# Side-chain changes in a minibinder against Immunity protein 21

The target was Immunity protein 21 of a polymorphic toxin system from Micromonosporaceae.

Target sequence: MTFAMVDYHGHCETLSDPADAADWFDEQAGTIMSHGGSGQVIRFGRADGATELRVDIDVDVDLAALCWVADGAHAVEFDPVAAITVLESPDTGLITVPASRARVRAATARQAVLEYVTTGQRPTCVTWVRDPDHPDEPG

Starting binder: SKEEREQFLAFLIDIAFTLMKKIEERDPSKDEKFESAYRQLRKYAVEARTLDEEEYKEIIEKVLELIKKLIEILQQ

Predicted complex (target, then binder):
Amino acid sequence: MTFAMVDYHGHCETLSDPADAADWFDEQAGTIMSHGGSGQVIRFGRADGATELRVDIDVDVDLAALCWVADGAHAVEFDPVAAITVLESPDTGLITVPASRARVRAATARQAVLEYVTTGQRPTCVTWVRDPDHPDEPG
Amino acid sequence: SKEEREQFLAFLIDIAFTLMKKIEERDPSKDEKFESAYRQLRKYAVEARTLDEEEYKEIIEKVLELIKKLIEILQQ
Repeated sequence: MTFAMVDYHGHCETLSDPADAADWFDEQAGTIMSHGGSGQVIRFGRADGATELRVDIDVDVDLAALCWVADGAHAVEFDPVAAITVLESPDTGLITVPASRARVRAATARQAVLEYVTTGQRPTCVTWVRDPDHPDEPG
Repeated sequence: SKEEREQFLAFLIDIAFTLMKKIEERDPSKDEKFESAYRQLRKYAVEARTLDEEEYKEIIEKVLELIKKLIEILQQ
């Protein structure tokens, strides 16, 4: 089973193995985006499949939000610290990811991505909290 | 300022990505040619904060040249 990384513009990169996934993640997350910062949404899923893991990340401030799309659960590592601003997509532009969601460091997000592309399952390296208002289908 | 140059470069790279995506959408089965360009533009966007003025000018010229070529393709 192969996986894909989908960037802000909807461009897909095929991820052949975890080392390849690490290189692609590091390169994408490190890009300066059109608002002048690094805040962006990077999506991961199976090749030709829908997004399963959504990463809203800003490496400049070392904060990220992880969302497991199927049930809307978000990852938590620490108590809320700060909101981040990310470019979500060309259609929506800049969005604010609240401090209640941006609950992991960039390195933890990276580790979660690598586990996902190794197992095809929701990462276990973080604790997940389900949003009680989330519908049962991806949002 | 240095920050303004970085943001301008990021803006041009965003235009290039947008144009490449538009070309790919016209013929999604055929356009593996842009993988190298996507990778190179991403590397420029990573490097943007470390460029000196002369490196910045060189990269801007390369990105503008790519944008010109992409527009020509879209006009066909």

Every structure and binding outcome here came from prediction, and none was measured.

## Around the target's H9, H11 and E27

The first trial was Y38→H, on binder helix 2, where the tyrosine lay against the target's H11. By the model, the chance of binding was about unchanged, and the starting design remained the current lead. Histidine still rested on H11 and added a hydrogen bond to it, while binder K21 lost its packing against target G10. One flat ring could apparently stand in for another.

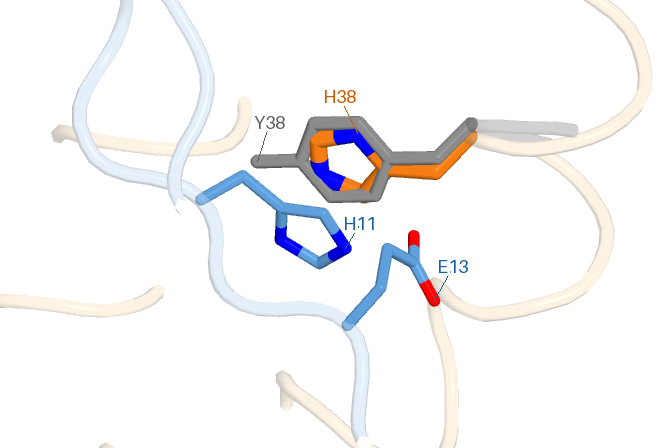
Y38→H beside target H11 and E13, with the old side chain in gray, the new one in orange and target residues in blue. In every panel, a dashed line is a polar contact in that particular model; only those that persist from model to model count as bonds in the text.

F17→D, on helix 1, replaced a phenylalanine that sat against the target's H9. The model rated this variant much less likely to bind and could not place it reliably on the target. Aspartate is short and costly to strip of water, so it was probably a poor substitute for a broad nonpolar face against the histidine.

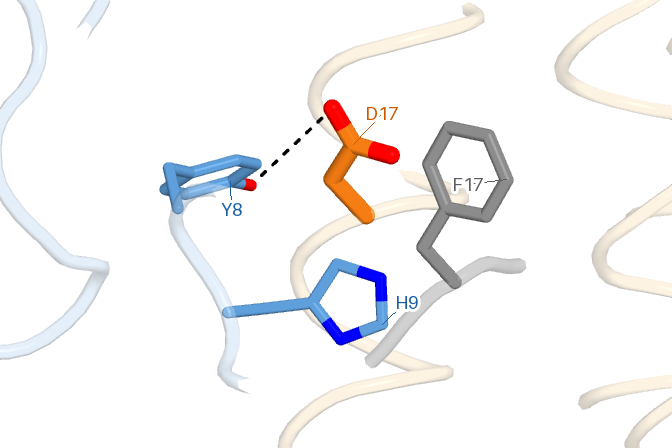
F17→D with target Y8 and H9.

Back on helix 2, R39→E changed an arginine that leaned on target W24 and E27 and formed a salt bridge with the latter. Predicted binding became far less likely. The glutamate only grazed E27, and binder R42 came away from W24. Putting a negative charge beside an acidic target residue plausibly turned attraction into repulsion.

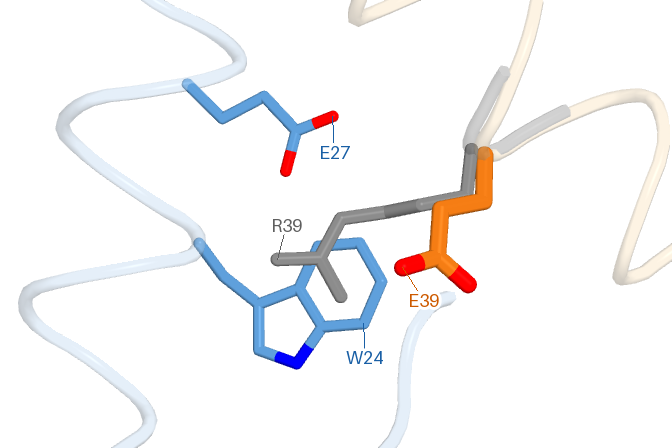
R39→E with target W24 and E27.

## The target's loops at H9–G10 and T31–G36

Q7→Y altered a helix 1 glutamine that hydrogen-bonded to the backbone of target S34 and H35 and nestled against H35 and G36. This design was less likely to bind, by the model. Tyrosine kept the packing but lost the hydrogen bonds, which suggested that the loop's exposed backbone was better served by a flexible amide than by a ring.

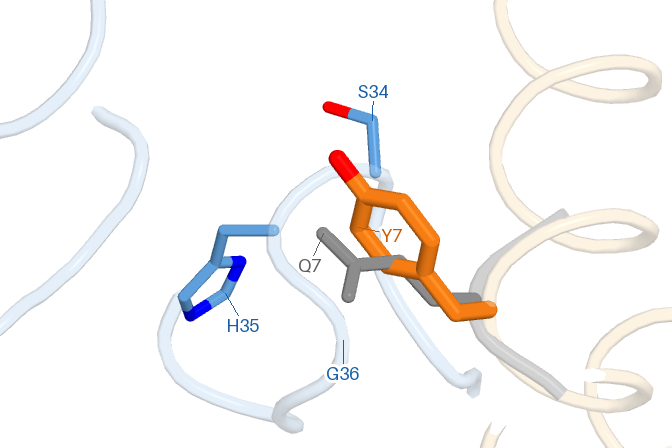
Q7→Y with target S34, H35 and G36.

Further along helix 1 came K21→E. The lysine had touched target G10 and hydrogen-bonded to its backbone. The modelled chance of binding fell sharply. Glutamate merely brushed H9, and the G10 contacts were gone. Lysine can donate a hydrogen bond to a backbone carbonyl, whereas a shorter, negatively charged glutamate cannot, which may explain the loss.

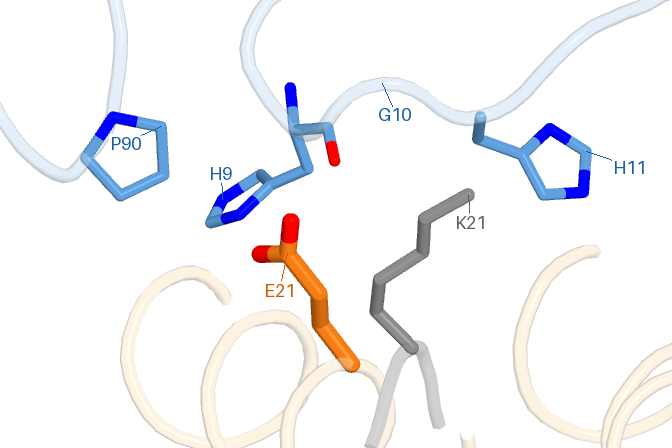
K21→E with target H9, G10, H11 and P90.

A45→L enlarged a helix 2 alanine that sat against target T31 and made a backbone-to-backbone hydrogen bond with I32. The model judged binding much less likely, and no dependable pose emerged. Such a bond requires the main chains to come very close, and leucine probably took up more room than that allowed.

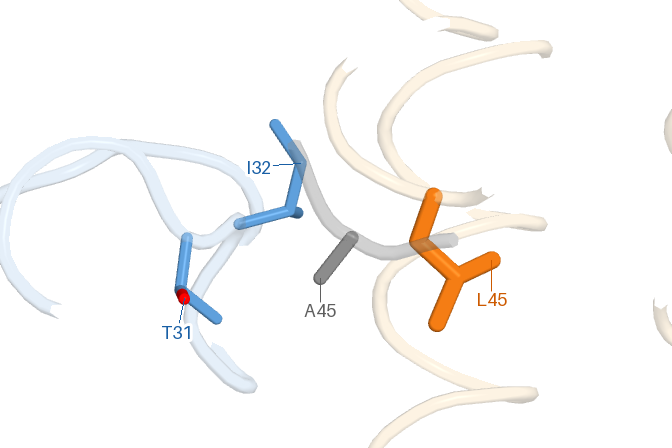
A45→L with target T31 and I32.

In D14→S, the helix 1 aspartate being replaced had hydrogen-bonded to target H9 and touched S34. The variant came out less likely to bind in the model. Serine found a hydrogen bond to target Y8 instead, while binder Q7 lost its bond to the S34 backbone. Aspartate's extra reach seemed useful for engaging both target loops.

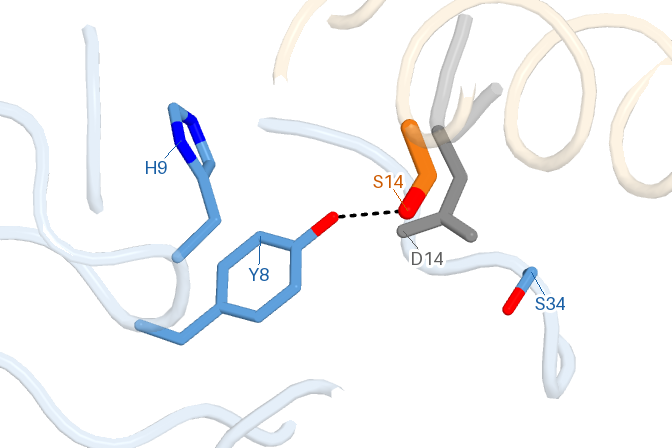
D14→S with target Y8, H9 and S34.

## The target's helix at W24–Q28 and the surface beside it

R42→W changed a well-connected helix 2 residue. The arginine lay against target E13, W24, E27 and T31, with a salt bridge to E13 and a hydrogen bond to Q28. By the model, binding was far less likely. Tryptophan retained the contacts with W24, E27 and Q28 but gave up E13 and T31.

Elsewhere, binder R39 lost its salt bridge to target E27, and binder A45 lost its backbone bond to I32. Binder D14 picked up hydrogen bonds to target Y8 and S34, evidently too little to compensate. A rigid, neutral ring probably both removed a useful charge and shifted how the helix sat.

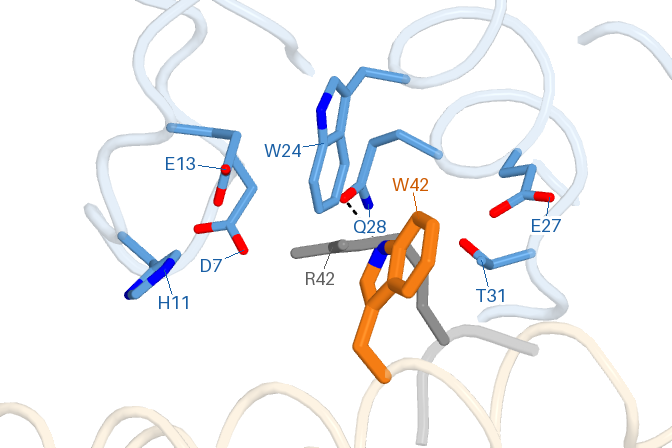
R42→W among target E13, W24, E27, Q28 and T31.

A10→T involved a helix 1 alanine tucked against target I32 and M33. The model put the odds of binding much lower. Threonine touched only I32, and nearby binder Q7 lost its bond to the target's S34 backbone and its packing on H35. The branched side chain may have nudged the helix off the loop, and threonine is also a weaker helix former than alanine.

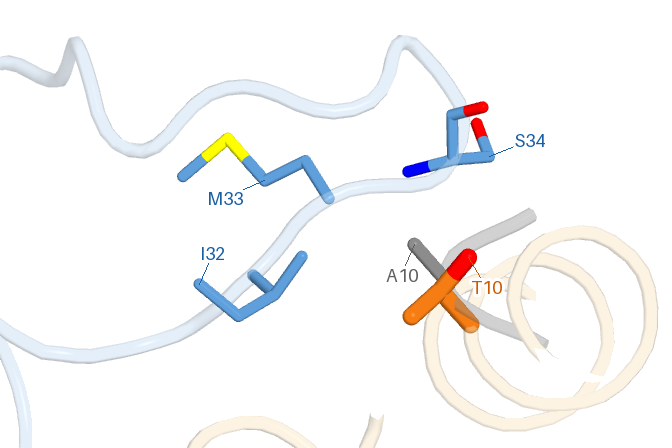
A10→T with target I32, M33 and S34.

On helix 2, R49→H replaced an arginine that ran along target I32, hydrogen-bonded to S38 and formed a salt bridge with D60. The resulting binder was much less likely to bind, according to the model, and its placement was uncertain. Histidine is shorter and mostly neutral, so it probably could not reproduce the charged link to D60.

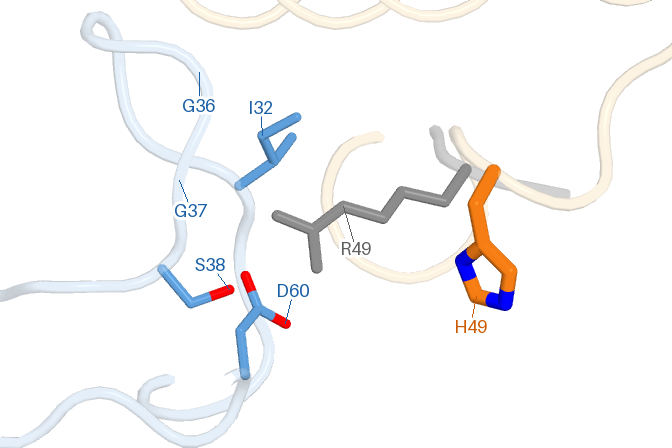
R49→H, overlaid on the earlier design's pose, with target I32, S38 and D60.

## Binder positions 38 and 39, facing target H11 and W24

Y38→S returned to the tyrosine resting on target H11. Binding became much less likely in the model, which offered no trustworthy arrangement of the complex. Serine kept a hydroxyl but had no ring. Since histidine had been tolerated, the flat surface seemed to be the important feature.

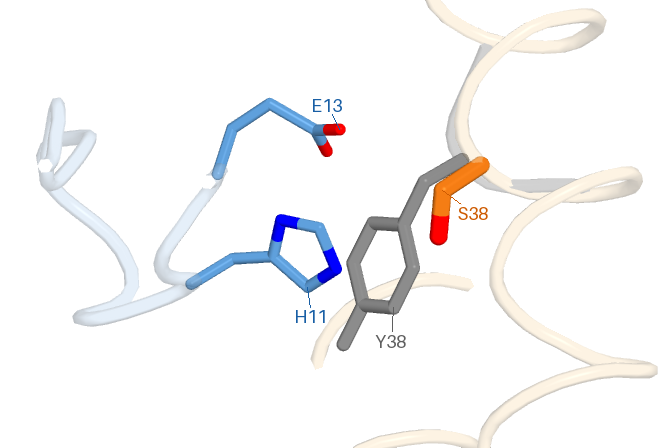
Y38→S with target H11 and E13.

Next door, R39→K swapped the arginine that contacted target W24 and paired with E27 for another basic residue. The model found it less likely to bind, though the drop was smaller than with glutamate. Lysine stayed against W24 but no longer engaged E27. Positive charge apparently did part of the job, with arginine's longer reach and flat tip supplying the rest.

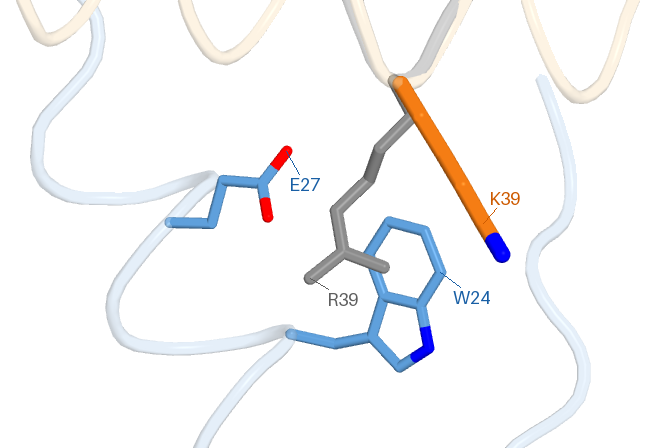
R39→K with target W24 and E27.

R39→M put a long, neutral side chain in place of that same arginine beside target W24 and E27. The predicted likelihood of binding dropped steeply, and the model settled on no convincing pose. Together with the glutamate and lysine variants, this suggested that the acidic patch called for a positive charge, and that length alone was insufficient.

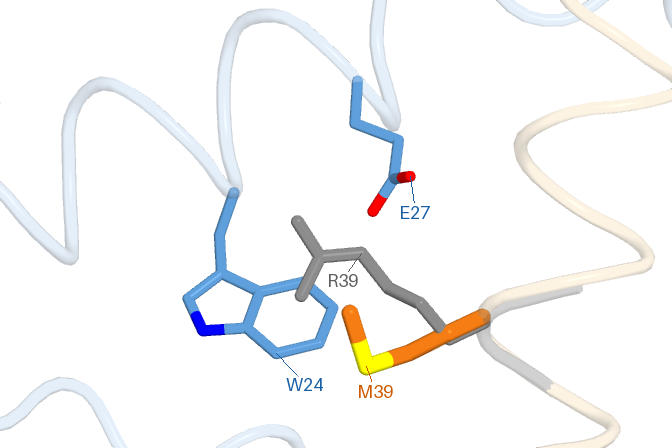
R39→M, overlaid on the earlier design's pose, with target W24 and E27.

Y38→W offered a larger ring where the tyrosine met target H11. By the model, this design was more likely to bind, and it became the current lead, with W38 carried forward. Tryptophan spread across both H9 and H11 and hydrogen-bonded to H11. Broader ring contact was the likely benefit, consistent with the histidine and serine results. Binder R39 lost its salt bridge to target E27 here, so that particular pairing could not be the whole reason arginine was preferred at 39.

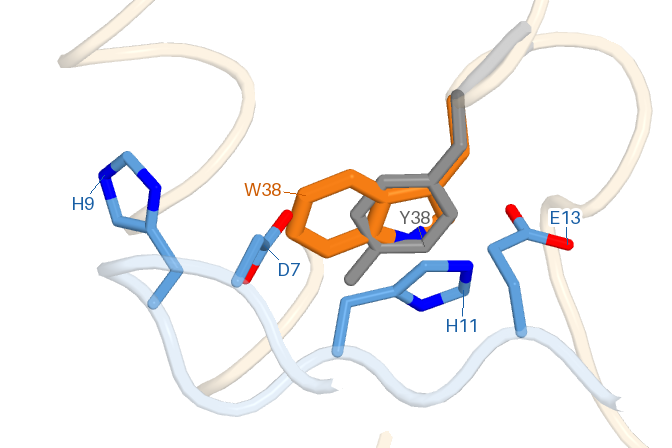
Y38→W with target D7, H9, H11 and E13.

## The target's G10 and the stretch from E27 to S38

K21→Q, made on the W38 design, changed the lysine that touched target G10 and bonded to its backbone. Compared with the current lead, the model called it less likely to bind. Glutamine only skimmed H9, G10 and H11. It can donate hydrogen bonds, but it probably lacked the reach or charge to hold this one. A neutral residue costing less than the acidic one had also fitted a preference for positive charge.

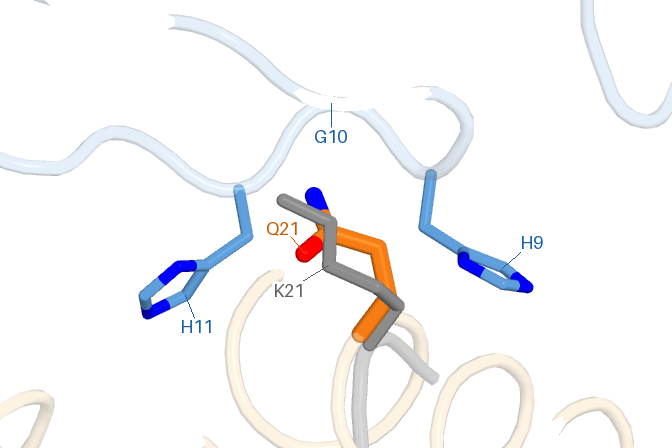
K21→Q with target H9, G10 and H11.

A45→F placed an aromatic ring at the alanine that touched target T31 and shared a backbone hydrogen bond with I32. Its modelled prospects of binding were far poorer, and the binder could not be positioned with confidence. As with leucine, the simplest reading was too much bulk where the backbones met.

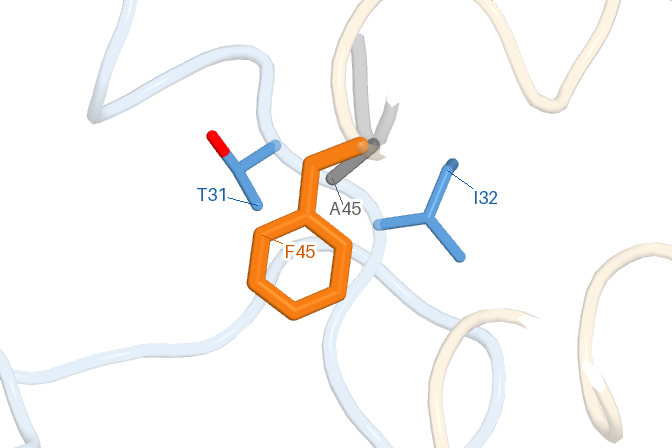
A45→F with target T31 and I32.

One residue along, V46→Y replaced a valine that, in the current lead, rested on target E27 and T31. Binding was more likely, by the model, so this became the current lead, carrying both W38 and Y46. Tyrosine lay against E27 and G30, leaving T31, while binder R42 stopped packing on target E13. Glycine has no side chain, so G30 may have offered an open patch of helix for the ring to cover, though the contact changes alone did not clearly explain the gain.

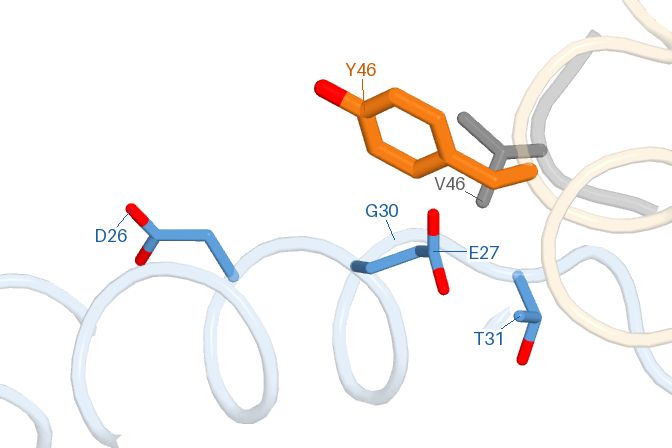
V46→Y with target D26, E27, G30 and T31.

R49→S shortened the arginine that reached target I32, S38 and D60. The model made this variant much less likely to bind than the current lead. Serine held no lasting contact with the target. Binder D14 gained a hydrogen bond to target Y8, but binder Q7 lost its bond to the H35 backbone. Like the histidine result, this pointed to a need for a long, positively charged side chain.

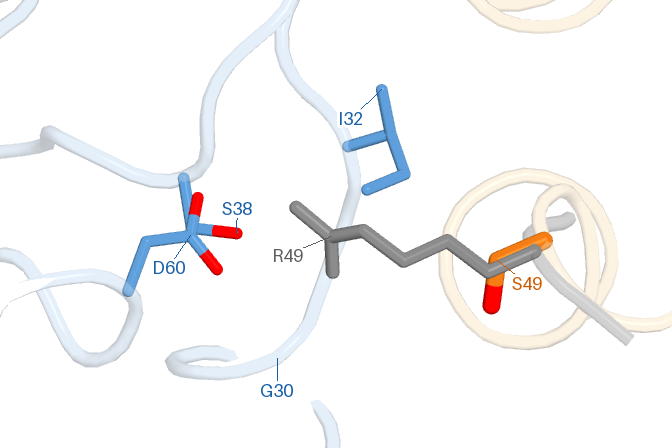
R49→S with target G30, I32, S38 and D60.

## The whole interface

The best design overall carried Y38→W + V46→Y. By the model, it was far more likely to bind than the starting design, and its interface was predicted with confidence.

Final binder: SKEEREQFLAFLIDIAFTLMKKIEERDPSKDEKFESAWRQLRKYAYEARTLDEEEYKEIIEKVLELIKKLIEILQQ

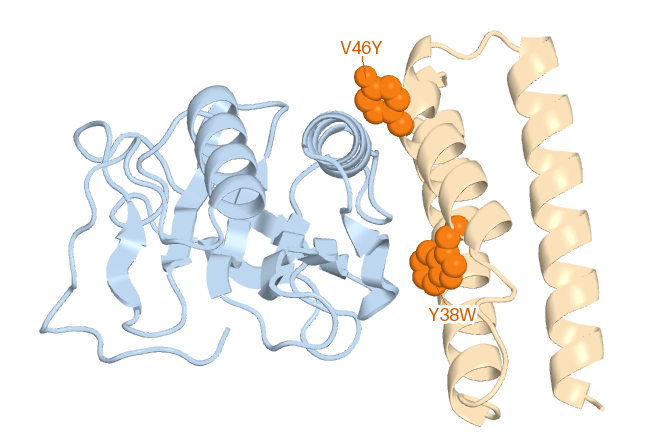
The final complex, with the target in pale blue, the binder in pale orange and the side chains that differ from the start as orange spheres.

Against this target, the predictions favored aromatic rings at binder positions 17 and 38, covering the target's H9 and H11, with tryptophan the best of those tried at 38. They also preferred tyrosine to valine at 46, over target E27 and G30.

The target's acidic residues were best met by arginines in the model. In the final complex, binder R39 paired with E13 and lay on W24, R42 paired with E13 and E27, and R49 reached D60 and S38. On helix 1, the predictions favored Q7 and K21 for hydrogen bonds to the target's backbone, and D14 for its bond to H9. Small alanines suited binder positions 10 and 45, where both helices closed in on the target's T31–M33 loop.

By these predictions, the things to avoid are added bulk at those alanines, small polar residues in place of the rings at 17 and 38, acids at 21 or 39, and giving up any of those arginines or the hydrogen-bonding side chains of helix 1.